User: The target is a DUF4399 domain-containing protein from Alphaproteobacteria.

Target sequence: MRLHSLLAAPALALALSACNGSTTTEAPAPDPAVIKAEADKAVAEALAARDADAIKLHGEAGPAVYFVNLRDGQTVTSPLRVVFGVYGIGVAPALTDKPNTGHHHLLIDTELSDEEKQFAIPNDAQHMHFGGGQTEVVLDLKPGPHTLQLVFGDMNHELHKPAGIMSQKINITVQ

Starting minibinder: MFDDSARDMSRDEFEQYLYGKLLERKAALRRAGASAGSLARHKALQRYVFRNFDRVLAAVRAR

Backbone model:
């Protein structure tokens, strides 16, 4: 009862218990499905925070494109699922006249020359165009080393001004 | 720039066709040793055509 003497300690301890268990003296066992849902949510939140920090630490003041499921130096098998990421800009089909939008292009075993950066992005087997706003593709790649790079195209199939929105070029090895 | 088969294309087919034709036109200009001015006019044409895509398609279909 000694409110002044130890009221803070025992009453606080009971208050903390009451905060959590004001209902019963016999709490039911946590539902495994609820535990899993909370764990999955915590993991998803941690991954989202890490991805946001990585983008910020990458030093980009504007939008970026990146590979969601691939890393530089990775060994993979064919057929290869490639998932396209984008930050800070919207995906829209080609020929959409809307600011702050674009669509992905995928460079396979090539890179854009300085001139090609000033004109419409090439469109061929090594410069794949995703003008419908697609965000992934399955590639058939021969065994051996390959490079991949994402490039964002504006409504005119050109790089966004002033410097384009392009991923790091990654090296992969297809077994 | 366009042949008669273009008027029967879907919108998506015509977009791919036009994109390919503009890339070929640029490549042909480079092979011919085109001036910087000619390449700049090609870029302006390319942007105009894509900005006015539905009008270009309608004009092709009206032939």
């Amino acid at each position: 009862m000694r409110l002044h003497s130890l009221l803070a300690a025992p009453a606080l301890a009971l208050a903390l218990s009451a905060c959590n268990g004001s209902t019963t003296t016999e709490a039911p066992a946590p539902d495994p499905a609820v535990i899993k849902a909370e764990a999955d949510k915590a993991v998803a939140e941690a991954l989202a925070a890490r991805d946001a920090d990585a983008i910020k630490l990458h030093g980009e003041a504007g939008p970026a494109v990146y590979f969601v499921n691939l890393r530089d130096g990775q060994t993979v098998t064919s057929p290869l699922r490639v998932v396209f990421g984008v930050y800070g800009i919207g995906v829209a089909p080609a020929l959409t006249d809307k600011p702050n939008t674009g669509h992905h292009h995928l460079l396979i075993d090539t890179e854009l020359s300085d001139e090609e950066k000033q004109f419409a992005i090439p469109n061929d087997a090594q410069h794949m165009h995703f003008g419908g706003g697609q965000t992934e593709v399955v590639l058939d790649l021969k065994p051996g080393p390959h490079t991949l790079q994402l490039v964002f195209g504006d409504m005119n199939h050109e790089l966004h001004k002033p410097a384009g929105i392009m991923s790091q070029k990654i090296n992969i090895t297809v077994q | 720039m366009f042949d008669d088969s273009a008027r029967d294309m879907s919108r998506d087919e015509f977009e791919q066709y036009l994109y390919g034709k503009l890339l070929e036109r640029k490549a042909a200009l480079r092979r011919a040793g085109a001036s910087a001015g000619s390449l700049a006019r090609h870029k302006a044409l390319q942007r105009y055509v894509f900005r006015n895509f539905d009008r270009v398609l309608a004009a092709v279909r009206a032939r």

All structures and binding outcomes here come from computation, and none has been checked by experiment.

What does the binder substitution L23N do in the first trial?

Advisor: The modelled interface deteriorates. L23, on the binder's second helix, rests against P122 and N123 in a target loop, whereas asparagine keeps only P122. A polar amide probably covers this patch less well than leucine does. The starting design remains the incumbent.

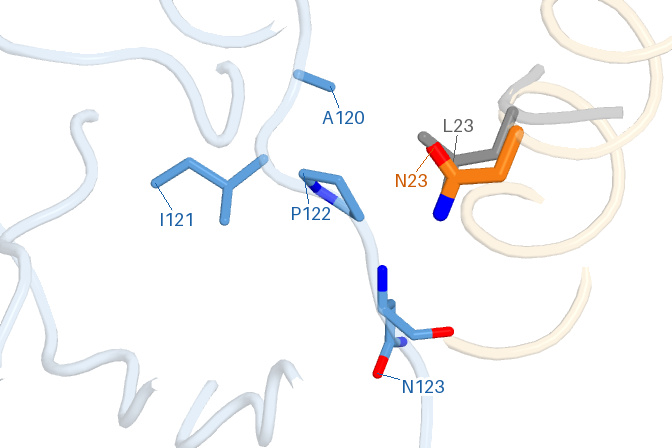
L23N near target A120, I121, P122 and N123, with the old side chain gray, the new one orange and target residues blue. In every panel, a dashed line is a polar contact in that particular model; the discussion ignores those that don't recur across predictions.

User: What about L23E at the same position?

Advisor: It is predicted to impair binding severely. Glutamate only grazes target A120 and P122, and the binder's K26 loses its salt bridge to target E115. A charged group seems a poor replacement for leucine's nonpolar surface.

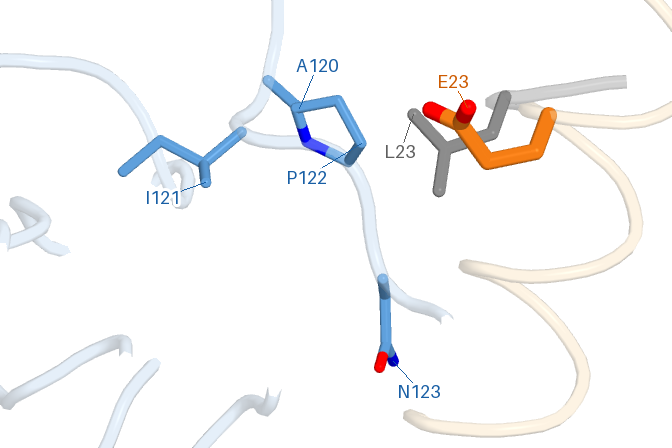
L23E beside target residues A120 through N123.

User: How does K43D fare?

Advisor: The modelled interface deteriorates sharply. K43, on the binder's third helix, lies against target Q118 and F119 and hydrogen bonds to the Q118 backbone. Aspartate retains only F119, and binder K26 also lets go of target E115 and F119. The shorter reach may be responsible, as may placing a negative charge near the target's E158.

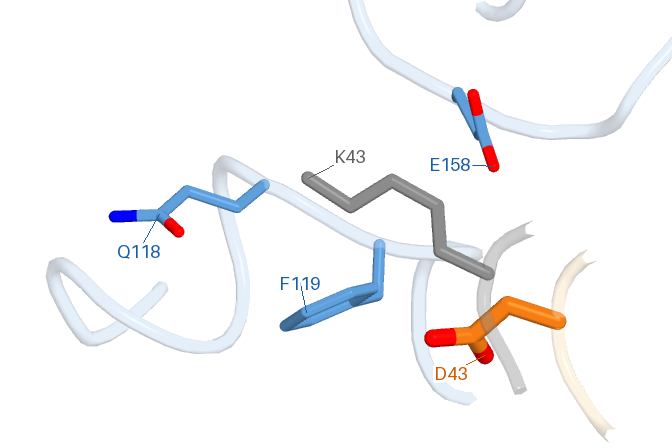
K43D with target Q118, F119 and E158.

User: What happens with Y19R?

Advisor: This is predicted to be highly damaging. Y19, on the binder's second helix, hydrogen bonds to the backbone of target I121 and nestles among N123, H129 and H157. The arginine variant cannot be placed reliably on the target, so its contacts are unknown. A flexible, charged chain presumably cannot stand in for the flat ring.

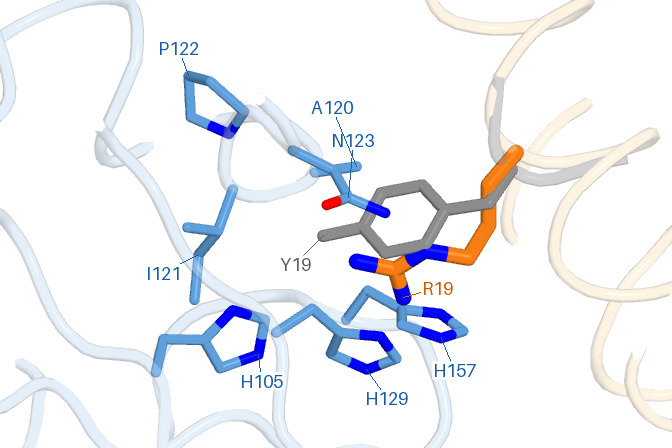
Y19R, laid onto the incumbent's pose, among target H105, A120 through N123, H129 and H157.

User: And L39D?

Advisor: The substitution is predicted to be tolerated. L39, on the binder's third helix, touches target F119, and aspartate does too. Elsewhere, binder Q46 gains a hydrogen bond to the target's N156 backbone while K26 and R47 lose some packing. Position 39 apparently need not be hydrophobic, but with no overall gain the incumbent stays.

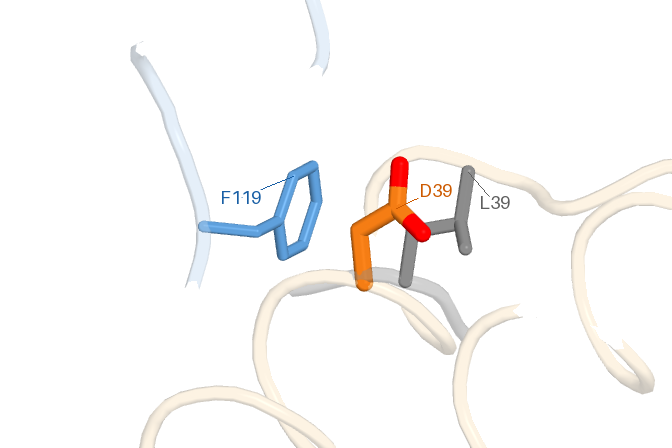
L39D next to target F119.

User: What does L23F do?

Advisor: It is predicted to impair binding greatly. Phenylalanine keeps target P122 and N123 and extends to D124, while binder K26 stops leaning against target E115. Hydrophobicity alone is evidently insufficient, and the larger, rigid ring may disturb how the helix sits.

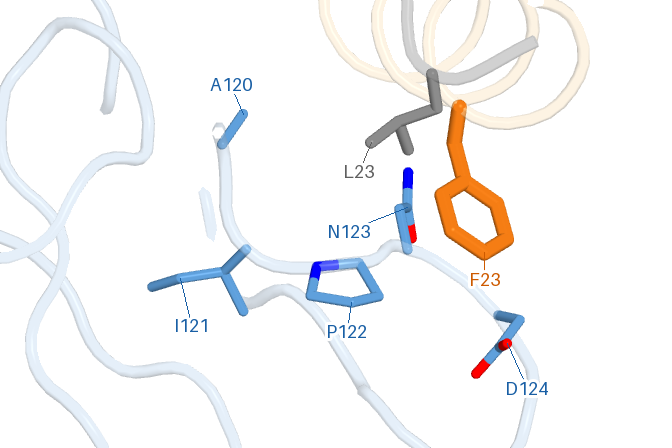
L23F alongside target residues A120 through D124.

User: How does H42F compare?

Advisor: The modelled interface holds about level. H42, on the binder's third helix, touches target F119, while phenylalanine finds no stable partner. Binder K43 and Q46 also lose packing against target Q118 and A120, respectively. These contacts seem to contribute little, and the incumbent is unchanged.

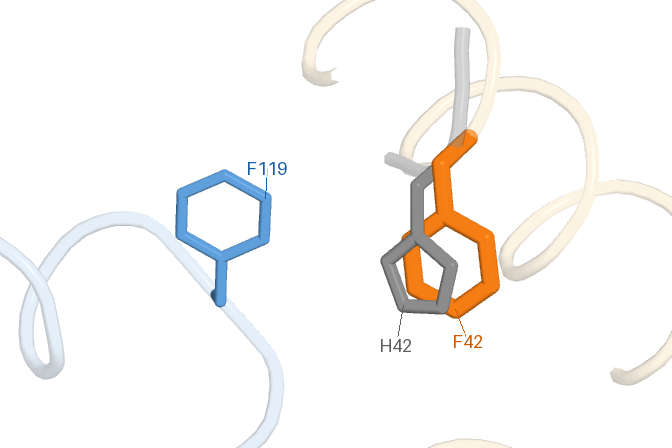
H42F near target F119.

User: What is the outcome of F50Y?

Advisor: It is predicted to be tolerated, without displacing the incumbent. On the binder's third helix, either ring lies against target L95, N156 and H157. Minor contacts shift elsewhere, but the shared aromatic ring probably does the work, with room for the added hydroxyl.

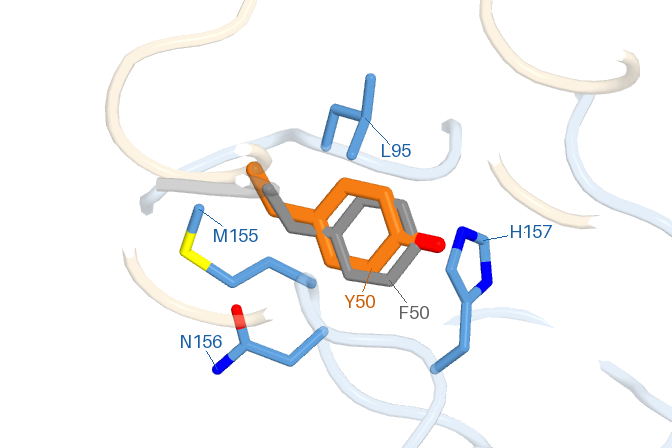
F50Y with target L95, M155, N156 and H157.

User: And F53M?

Advisor: Here the modelled interface deteriorates. Binder F53 meets L95 in a target loop, and methionine keeps that partner, so the contacts offer little explanation. A broad, rigid ring may cover the leucine better than a flexible chain.

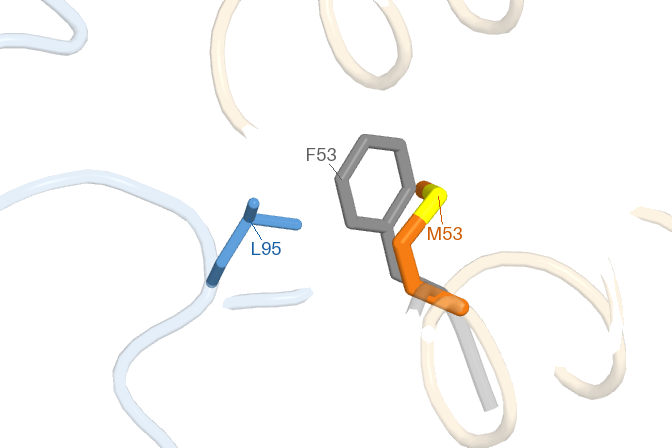
F53M beside target L95.

User: What comes of Y19D?

Advisor: The prediction is that it badly impairs binding. No dependable binding geometry emerges for this variant. Aspartate is short and charged, and probably can neither fill tyrosine's space among target N123, H129 and H157 nor reach the I121 backbone.

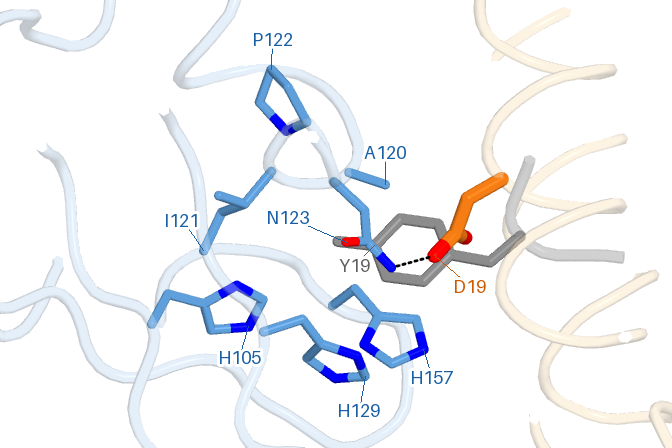
Y19D with target H105, A120 through N123, H129 and H157.

User: How about K43R?

Advisor: The modelled interface is essentially as good as before, and the incumbent stands. Arginine stays against target F119 but gives up Q118, including the backbone hydrogen bond. That bond therefore looks dispensable. Set beside K43D, this suggests that length, positive charge or both are what count here.

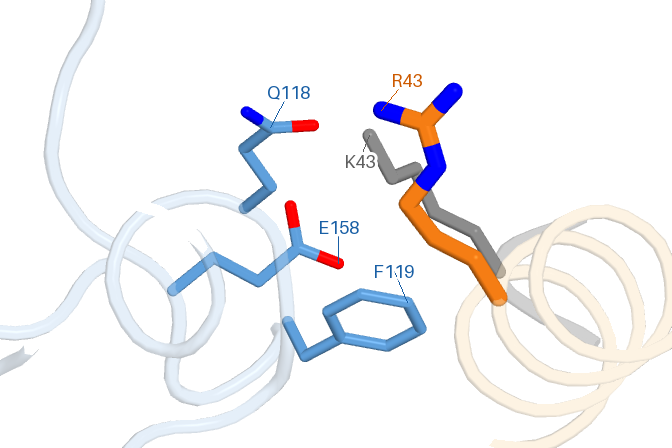
K43R near target Q118, F119 and E158.

User: What does Q16E do?

Advisor: It is predicted to improve binding. Q16, on the binder's second helix, hydrogen bonds to target N123 and to H129 on a target strand, and glutamate keeps both partners. Its carboxylate may accept those bonds more strongly than the amide, especially if the histidine is protonated. Binder Y19 also picks up target H105, though that happens in less successful variants too, while H42 and K43 shed some packing. Q16E is carried forward in the new incumbent.

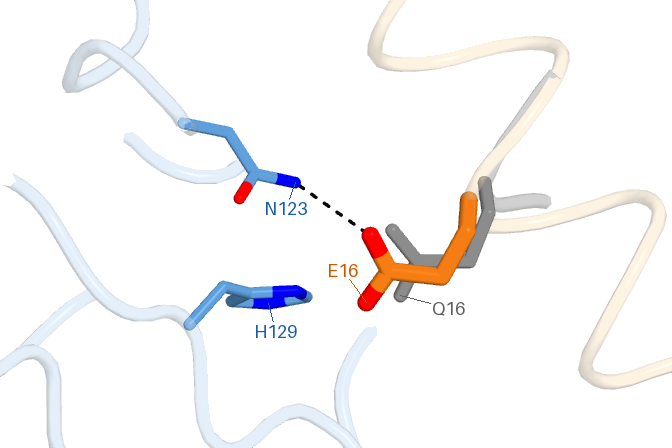
Q16E facing target N123 and H129.

User: On that background, what about K26H?

Advisor: This is predicted to be tolerated, though it is not kept. K26, on the binder's second helix, forms a salt bridge with target E115 and touches F119. Histidine retains only F119. The bridge seems expendable, perhaps because binder R30 also pairs with E115, so its loss alone is unlikely to explain L23E or K43D.

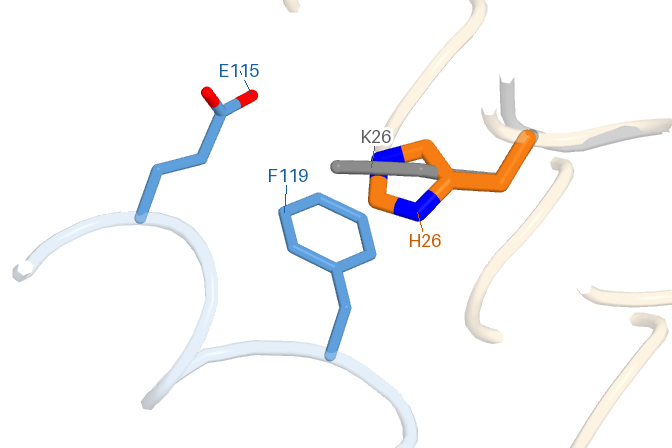
K26H with target E115 and F119.

User: How does Y19H turn out?

Advisor: The modelled interface deteriorates markedly. Histidine preserves the hydrogen bond to the target's I121 backbone and still meets N123, H129 and H157, but loses tyrosine's packing against H105 and I121. Together with the arginine and aspartate results, this suggests that the site needs a large aromatic ring as well as a hydrogen bond donor.

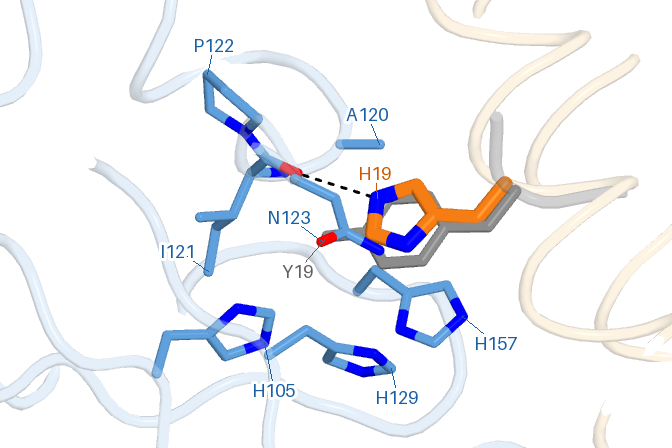
Y19H among target H105, A120 through N123, H129 and H157.

User: What is the effect of Q46G?

Advisor: It is predicted to be advantageous. Q46, on the binder's third helix, touches target A120 and hydrogen bonds to E158, whereas glycine makes no lasting contact. The contacts do not explain the gain, and glycine usually destabilizes helices. Removing the side chain may let neighboring residues settle better against the target. Q46G joins Q16E in the incumbent.

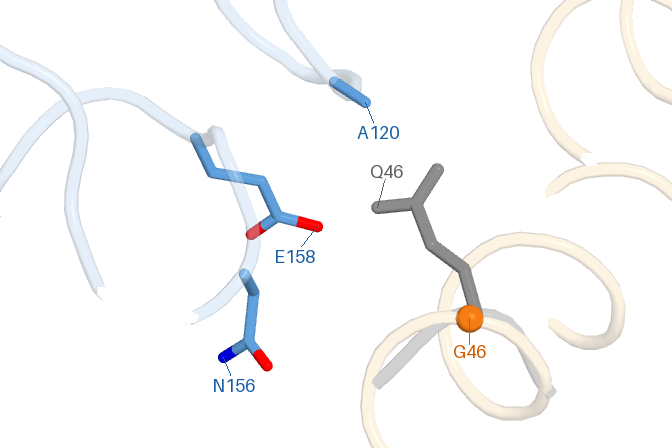
Q46G near target A120, N156 and E158.

User: And L23R?

Advisor: That is predicted to be very damaging. In the incumbent, L23 lies against target A120, P122 and N123. Arginine abandons them for a salt bridge with D124, and the incumbent's bridge between binder R51 and target D97 disappears. The new charge pair apparently cannot make up for leucine's close fit.

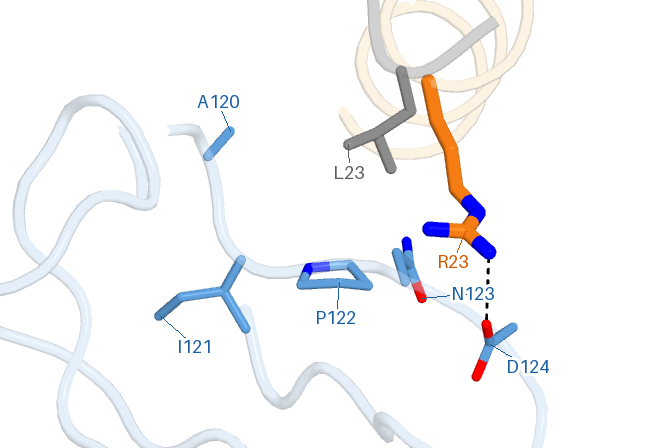
L23R alongside target residues A120 through D124.

User: What happens with R47Y?

Advisor: It is predicted to impair binding. R47, on the binder's third helix, rests against target N156 and forms a salt bridge with E158, although it sits near the like-charged K161. Tyrosine touches N156 and E158 and hydrogen bonds to the latter, while binder K43 takes up a salt bridge with E158. Even so, arginine's own charge pairing seems to suit this spot better.

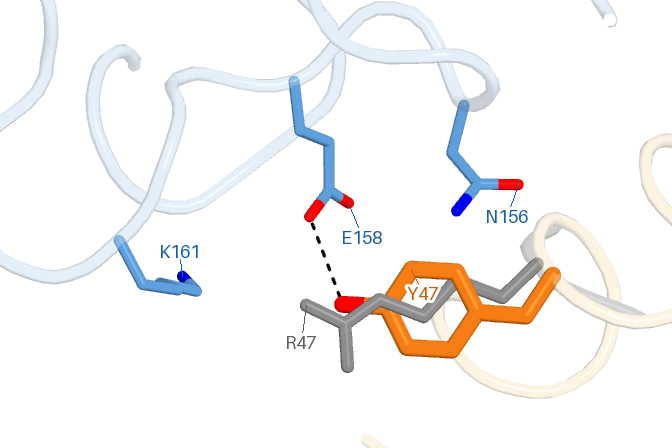
R47Y with target N156, E158 and K161.

User: Which design is best overall, and what does this target want from a binder?

Advisor: The best carries Q16E/Q46G. Its modelled interface is much better than the starting one and is predicted with confidence.

Final sequence: MFDDSARDMSRDEFEEYLYGKLLERKAALRRAGASAGSLARHKALGRYVFRNFDRVLAAVRAR

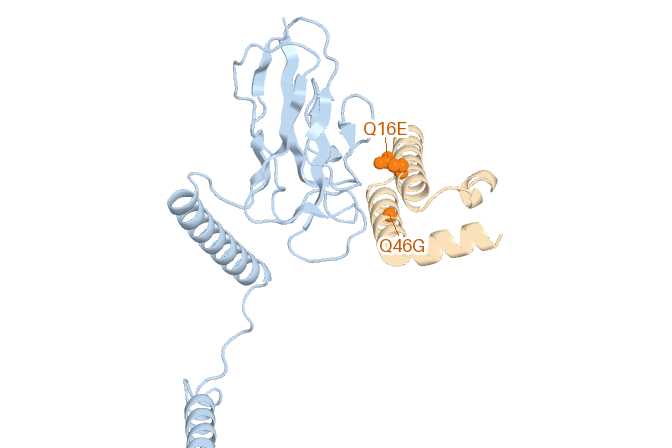
The whole final complex, with the target pale blue, the binder pale orange and the positions changed from the start shown as orange spheres.

The predictions favor an interface centered on binder Y19 and L23. Position 19 wants tyrosine, whose ring fits among target H105, N123, H129 and H157 while its hydroxyl reaches the I121 backbone. Position 23 wants leucine's moderate size and nonpolar shape against target A120, P122 and N123. Nearby, glutamate is preferred to glutamine at 16, facing target N123 and H129.

On the third helix, the predictions favor aromatic rings at 50 and 53 around target L95, with phenylalanine or tyrosine serving at 50. They also favor lysine or arginine at 43, arginine at 47 opposite target E158, and glycine over glutamine at 46. Binder positions 26, 39 and 42, around target F119, each accept the one alternative tried. Binder E15, R30 and R51 also contact the target, but their importance is untested.

The changes to avoid are smaller or charged residues at 19, polar, charged or bulky ones at 23, aspartate at 43, tyrosine at 47 and methionine at 53. An added contact or salt bridge is no guarantee of better predicted binding, particularly when it costs the fit at 23.